# Side-chain substitutions in a minibinder against a gamma carbonic anhydrase family protein

The target is a gamma carbonic anhydrase family protein from Actinomycetes.

Target sequence: MPIYELDGRIPTIDASAFIHPEAVLIGDVRIGKRTSVWPTAVLRGDSSYISIGDETSIQDGTIIHCQTNNPTIIGSRCVIGHNTHLEGCVVEDKCLIGSGSTVLEEALIKSGALVAAQSLVPPGKLVPERALAMGVPVKIRENSVAENIFEDGVEHYLHLCDLYKRTLKRID

Starting binder sequence: SRILRGFLEIFSAFVDEDKEALKEAKAKYRPDFAKKGVDLSIIAGDGSNELLNKLIKIYIKLNQ

In silico complex, binder last:
């Protein structure tokens, strides 16, 4: 399992979290309760830190980095879709970051927002609470997303977290 | 995939508040959604948050 200390910085992983054996964690990476990190994801906490709350999924192929003055902070009960790039941003609780999207430094994704797949949230961009953000760069439709609408996606990955921790077996 | 492309075109119509683009996107992708058991014709084309949130729920379910 490629989990690395770097310059005395060690990932802090809650015992209930699931880190897939093919994920890569480096340095100051903080993983909350029942959060899951999926195959080929890379979380590199070498410049400052990466903090991920509880019950969040960091899905396959996602790349998370941080910057010296801009840690990457992701809240609880988020769905971080496949092949995303998050760097130096803040994602509040209960957001969905759609597959293939990029969220850059000093961006702030407020609670309950949806960043649609294949979108670019540029440096410093504010995505308001429960907004729909879409495009390259994103355009915003405010006050669009119902409260708690991502709960089914969150619960699906909590189920998968439990299933993988119990039953995943490498056979070669 | 055509389903993901369908969602992206539909969501773009919502962001642009473009009812004609929404109508066109629904018609264009209706067969692809039908293969997944989703009938876009019964999802109203009024551009409301209610419609959008029905589509978001389907998006989450299909992309798990």
């Amino acid at each position: 399992m490629p989990i690395y200390e770097l310059d005395g910085r060690i990932p802090t992983i809650d015992a209930s979290a699931f880190i897939h054996p093919e994920a890569v964690l480096i340095g100051d990476v903080r993983i909350g309760k029942r959060t899951s990190v999926w195959p080929t994801a890379v979380l590199r906490g070498d410049s400052s830190y990466i903090s991920i709350g509880d019950e969040t999924s960091i899905q396959d192929g996602t790349i998370i980095h941080c910057q010296t003055n801009n840690p990457t902070i992701i809240g609880s009960r988020c769905v971080i879709g496949h092949n995303t790039h998050l760097e130096g941003c803040v994602v509040e609780d209960k957001c969905l970051i759609g597959s293939g999207s990029t969220v850059l430094e000093e961006a702030l994704i407020k609670s309950g927002a949806l960043v649609a797949a294949q979108s670019l949230v540029p440096p410093g961009k504010l995505v308001p609470e429960r907004a729909l953000a879409m495009g390259v760069p994103v355009k915003i439709r405010e006050n669009s997303v119902a409260e708690n609408i991502f709960e089914d996606g969150v619960e699906h990955y909590l189920h998968l977290c439990d299933l993988y921790k119990r039953t995943l077996k490498r056979i070669d | 995939s055509r389903i993901l492309r369908g969602f992206l075109e539909i969501f773009s119509a919502f962001v642009d508040e473009d009812k004609e683009a929404l109508k066109e996107a629904k018609a264009k992708y209706r067969p692809d959604f039908a293969k997944k058991g989703v009938d876009l014709s019964i999802i109203a084309g009024d551009g409301s948050n209610e419609l959008l949130n029905k589509l978001i729920k389907i998006y989450i379910k299909l992309n798990q």

All structures and binding effects described here are computed, with each design judged by a model's rating of its interface and none by measurement.

## Design 1: G47->L

The binder's G47 lies in a loop, where its backbone forms a hydrogen bond with R141 of the target. Replacing it with leucine is predicted to stabilize the complex, and this design becomes the baseline.

L47 keeps the backbone bond and adds no target contact of its own, while the binder's E17 gains a salt bridge to R141. Leucine allows fewer backbone conformations than glycine, so it may steady the loop beside this arginine.

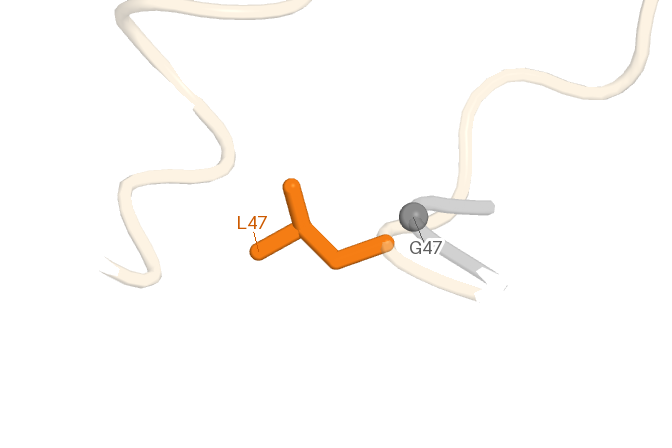
G47->L in close-up, with no target residue near enough to draw; in the close-ups, old side chains are gray, new ones orange and target residues blue. Only one of the repeated predictions is pictured each time, with dashes for its possible hydrogen bonds; the discussion ignores those that don't recur across predictions.

## Design 2: L4->Y + D16->S

Both positions are in the binder's first helix. L4 grazes the target's A117, and D16 forms a salt bridge with the target's K139. The predicted effect of the pair is neutral, so the baseline stands.

Y4 finds no lasting partner, and S16 only brushes K139. Unless the two substitutions offset each other, the salt bridge contributes little, as is common for ion pairs that compete with water.

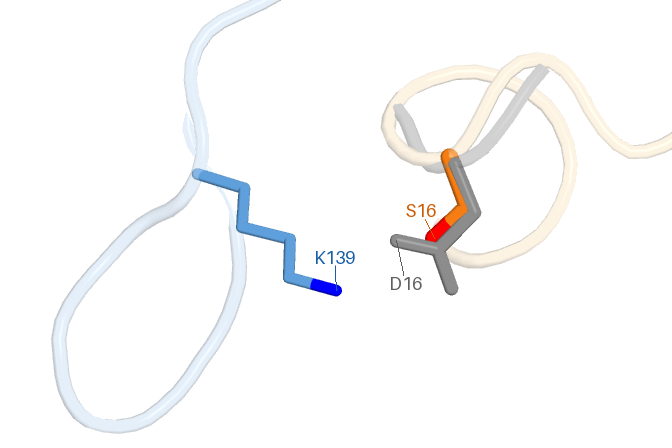
D16->S, shown with the target's K139.

## Design 3: D16->W

The binder's D16, still paired with the target's K139, now becomes tryptophan. This substitution is predicted to destabilize the complex severely and is dropped.

W16 lies against the target's M134 and K139, but the salt bridge is gone, as is the one between the binder's E17 and the target's R141. Since serine was tolerated here, loss of charge alone is an unlikely explanation. More plausibly, the bulky indole disturbs how the first helix sits on the target.

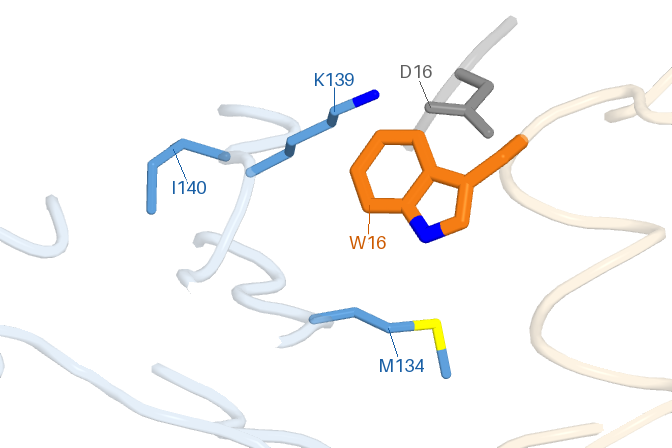
D16->W, shown with the target's M134, K139 and I140.

## Design 4: V15->I

In the first helix, the binder's V15 rests against L132, M134 and K139 on the target's strands. Isoleucine is expected neither to help nor to hurt, and valine stays.

I15 has the same three partners. Elsewhere, the binder's L4 settles against the target's A117 and its F11 against the target's L132. The site seems to have room for one more carbon without rewarding it.

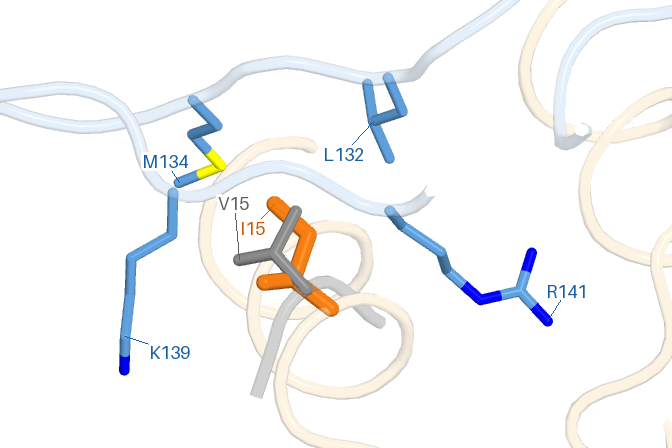
V15->I, shown with the target's L132, M134, K139 and R141.

## Design 5: L8->M + Q64->R

The binder's L8, in the first helix, contacts the target's A117 and M134, while its terminal Q64 leans on the target's H156. By the score, this design is about level with the baseline, and neither substitution is kept.

M8 holds on to M134 and trades A117 for Q118, and R64 remains against H156. Flexible, nonpolar methionine appears to be a fair substitute for leucine. The new positive charge forms no salt bridge with the target.

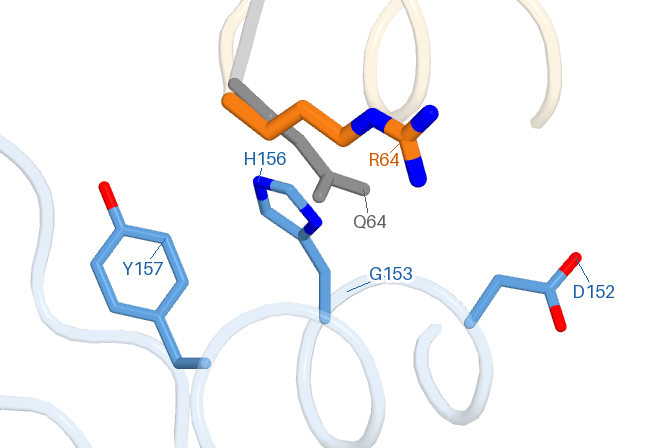
Q64->R, shown with the target's D152, G153, H156 and Y157.

## Design 6: I10->M + L51->S

Neither I10, in the binder's first helix, nor L51, in its third, has a persistent contact with the target. Changing them together brings a predicted gain, and both substitutions join L47 in the new baseline.

M10 and S51 also stay clear of the target. The new contacts arise elsewhere: the binder's L8 reaches the target's Q118, and its F11 reaches the target's L114 and A116. A change in the binder's own packing may seat the first helix better, although the credit cannot be divided between the two substitutions.

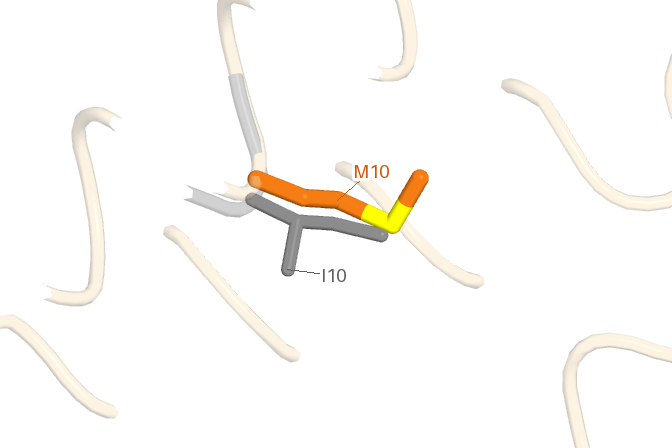
I10->M, with no target residue near enough to draw.

## Design 7: Q64->N

The binder's terminal Q64, which touches the target's H156, is shortened by one methylene group. No clear gain or loss is predicted, and the baseline is unchanged.

N64 still meets H156, and the binder's I60 picks up a contact with the target's D152. A chain end is usually mobile, which may be why the length of this amide matters so little.

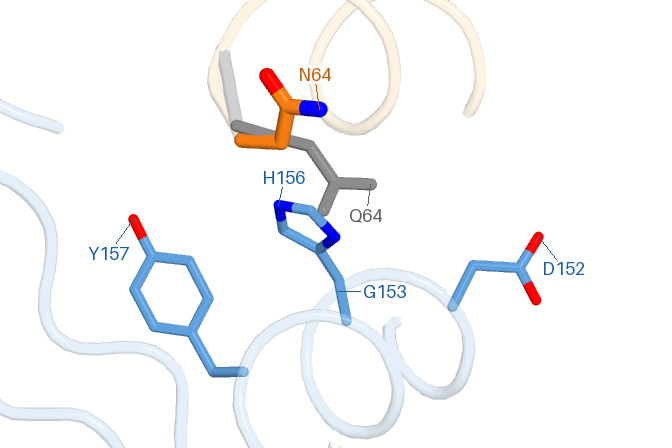
Q64->N, shown with the target's D152, G153, H156 and Y157.

## Design 8: M10->I + L47->G

Two binder positions return to their starting residues, while S51 stays. M10 has no regular target partner, and L47 bonds through its backbone to the target's R141. The result is inferior by the score, so M10 and L47 are retained.

G47 preserves the backbone bond, but the binder's F14 loses its packing against R141. Together with design 1, this suggests that leucine helps organize the binder around that arginine. The reversal at position 10 may also contribute to the loss.

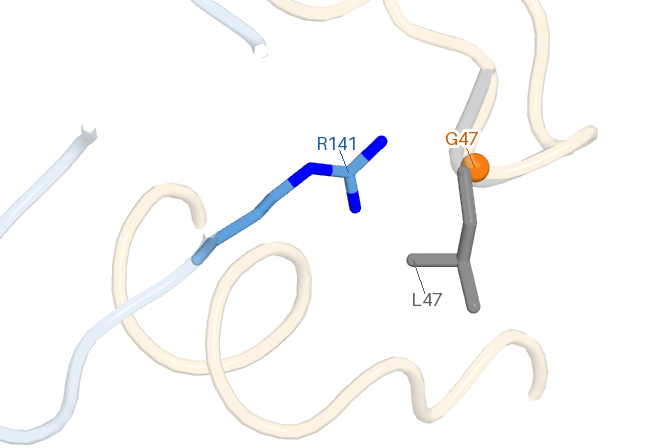
L47->G, shown with the target's R141.

## Design 9: V38->I

V38 sits in a binder loop and makes no sustained contact with the target. Isoleucine leaves the predicted stability of the complex essentially unchanged and is not adopted.

I38 does not engage the target either. A conservative exchange away from the interface probably gives the binder little cause to rearrange.

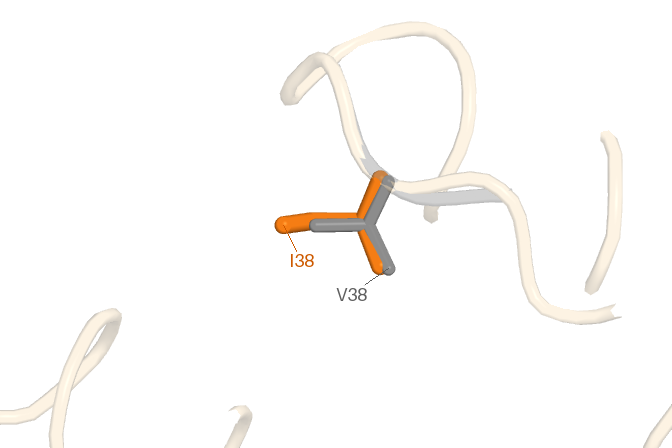
V38->I, with no target residue near enough to draw.

## Design 10: Q64->S

The binder's Q64, lying against the target's H156, is replaced by a small hydroxyl-bearing residue. The predicted effect is negligible, and glutamine remains.

S64 keeps the contact with H156, as arginine and asparagine did. That contact evidently requires neither a long side chain nor an amide.

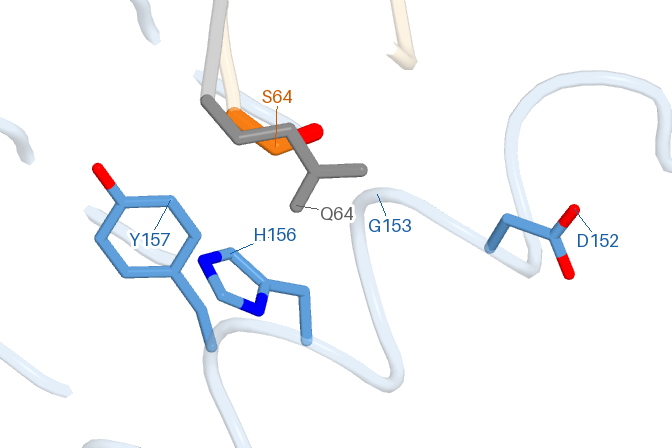
Q64->S, shown with the target's D152, G153, H156 and Y157.

## Design 11: L8->F + Q64->S

In the current baseline, the binder's L8 fits against the target's A117, Q118 and M134, and Q64 touches the target's H156. This pair of substitutions is expected to hurt binding and is set aside.

F8 retains only M134, while S64 stays against H156. New contacts from the binder's Y59 to the target's L96, and from its I60 to the target's D152, do not compensate. Because Q64->S alone was neutral, L8->F is the likely cause. A rigid ring may fit poorly where the aliphatic chains of leucine and methionine can adapt.

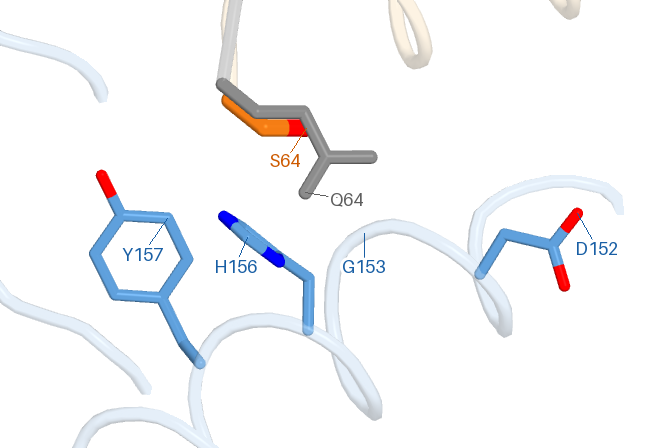
Q64->S in this design, shown with the target's D152, G153, H156 and Y157.

## Design 12: F11->Y + Y59->D

The binder's F11, in the first helix, covers a nonpolar patch formed by the target's L114, A116, L132 and M134. Its Y59, in the third helix, hydrogen-bonds to the backbone of the target's S99 and touches A117. The two changes are predicted neither to stabilize nor to destabilize the complex appreciably, and the baseline holds.

Y11 keeps all four partners, whereas D59 loses hold of the target. The patch apparently accepts an added hydroxyl, and the contacts of Y59 seem dispensable, though opposing effects could be cancelling.

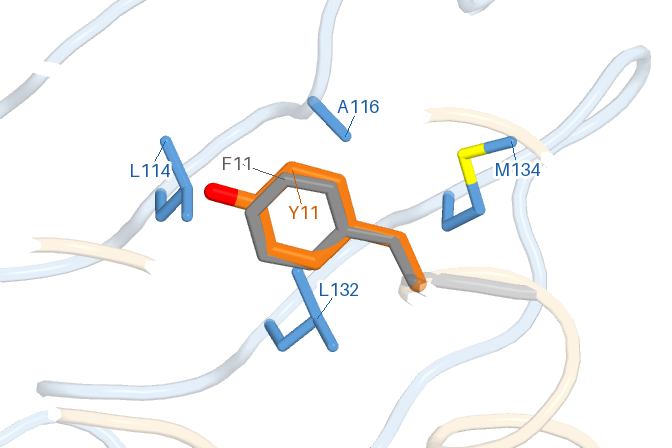
F11->Y, shown with the target's L114, A116, L132 and M134.

## Design 13: F11->Y + I56->L

The binder's F11, on its nonpolar patch, again becomes tyrosine. The other substitution is at I56 in the third helix, which nestles among the target's L114, V145, I149 and F150. A large loss is predicted, and neither change is carried forward.

L56 no longer reaches F150, and Y11 now touches only A116 and M134. The binder's V15 also loses the target's M134 and its Y59 loses A117, although its I60 gains I149. Tyrosine was tolerated in design 12, so suspicion falls on I56->L or on the combination. Leucine branches one carbon farther from the backbone than isoleucine, and that shape may unsettle both helices where positions 11 and 56 share L114.

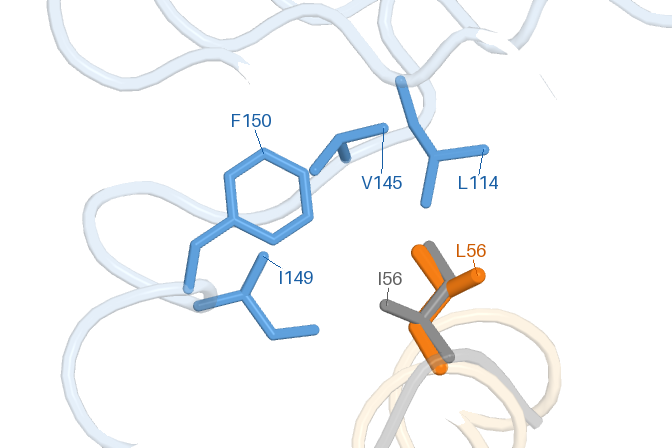
I56->L, shown with the target's L114, V145, I149 and F150.

## Design 14: N49->D + I60->D

Both residues belong to the binder's third helix. N49 hydrogen-bonds to the target's R141 and to the backbone of N143, and also touches S144. I60 lies against the target's F150. With aspartate at both positions the predicted effect is negative, so the baseline is kept.

D49 forms a salt bridge with R141 and stays against S144, but loses the bond to N143, plausibly because a carboxylate lacks the amide's hydrogen-bond donor. D60 gives up F150 for a hydrogen bond to the backbone of the target's G153, and the binder's Y59 gains the target's L96. The new polar bonds may not repay the lost interactions and the cost of stripping water from two charges. Either substitution could be responsible.

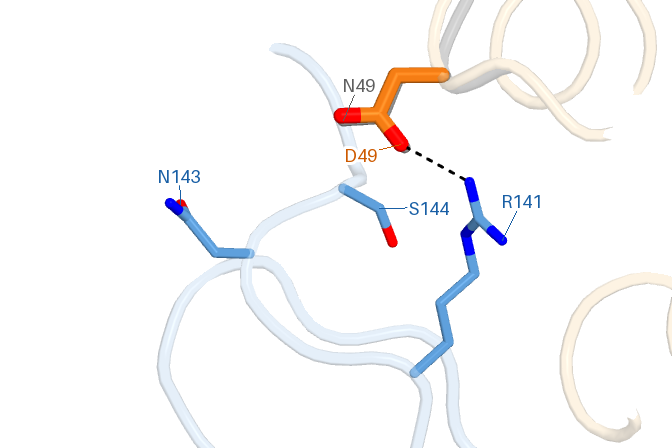
N49->D, shown with the target's R141, N143 and S144.

## Design 15: R5->E + K19->E

R5, in the binder's first helix, and K19, in its second, have no consistent partners on the target. Reversing both charges yields a design neither superior nor inferior by the score, and it is not taken up.

The glutamates likewise stay out of the interface. They probably face solvent, where the sign of a charge matters little.

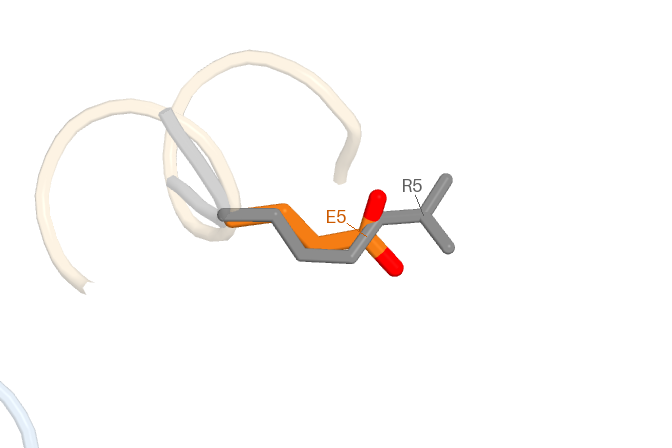
R5->E, with no target residue near enough to draw.

## Design 16: N49->Q + Q64->E

The binder's N49 links the target's R141, N143 and S144, while its Q64 rests on the target's H156. Lengthening the first residue and making the second acidic is expected to hurt greatly, and the baseline stays.

Q49 touches S144 and bonds to its backbone, but loses R141 and N143. E64 leaves H156 and only skims the target's Q59, V79 and Y157. Three other binder residues lose interactions: L47 its bond to R141, L52 its packing with L132, and N53 its bond to the S144 backbone. The binder's Y59 gains a bond to the backbone of the target's A117.

The extra methylene at position 49 probably puts the amide out of register with a closely spaced network. Position 64 tolerated three other residues, but glutamate was not tested alone and may share the blame.

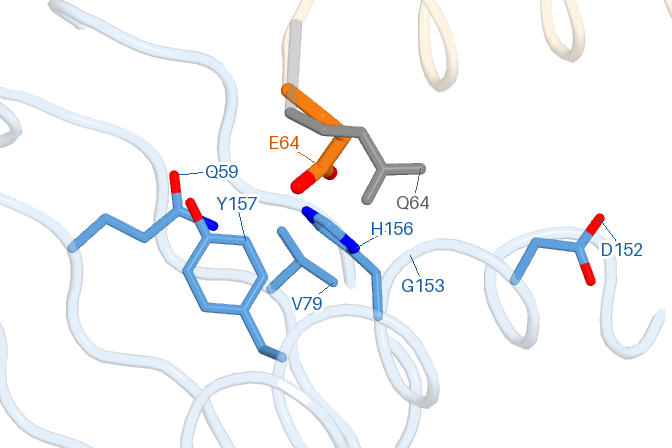
Q64->E, shown with the target's Q59, V79, D152, G153, H156 and Y157.

## The resulting binder

The best design overall is design 6, which carries I10->M + G47->L + L51->S. It is far superior to the starting binder by the score, and its interface is predicted with confidence.

Final binder sequence: SRILRGFLEMFSAFVDEDKEALKEAKAKYRPDFAKKGVDLSIIAGDLSNESLNKLIKIYIKLNQ

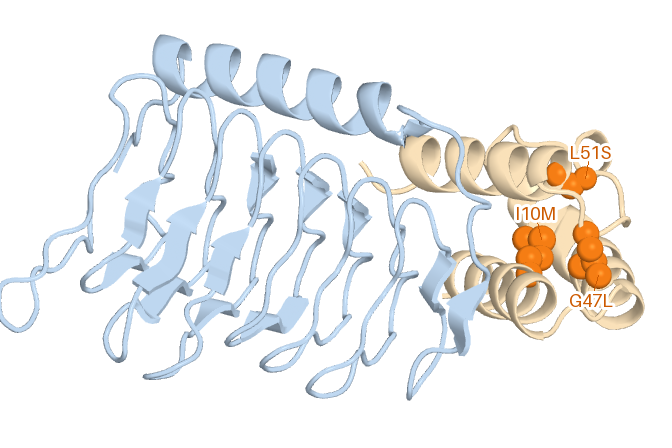
The whole final complex, with the target in pale blue, the binder in pale orange and the side chains that differ from the start as orange spheres.

## What the predictions favor

The modelled interface rests on the binder's first and third helices. In the first, L8, F11 and V15 cover the target surface around L114, A116, A117, L132 and M134. The predictions favor a flexible aliphatic residue at 8, an aromatic ring at 11, and valine or isoleucine at 15. In the third, L52, I56 and I60 extend the nonpolar contact to the target's V145, I149 and F150, with isoleucine the safest choice at 56 and 60.

The polar part centers on the target's R141 and its loop from N143 to A146. Asparagine at binder position 49 appears to offer the length and hydrogen-bond donor this site needs, supported by N53 and the backbone of residue 47. Leucine is favored over glycine at 47, and M10 with S51 is favored as a pair. None of these three side chains contacts the target directly, so their predicted benefit probably comes from shaping the binder.

The substitutions to avoid are tryptophan at 16 and, probably, phenylalanine at 8. Leucine at 56, aspartate or glutamine at 49, aspartate at 60 and glutamate at 64 also call for caution, though each was tested only as part of a pair. Binder positions 4, 5, 19, 38 and 59 accept the substitutions tried with little predicted effect, as do 16 for serine and 64 for arginine, asparagine or serine.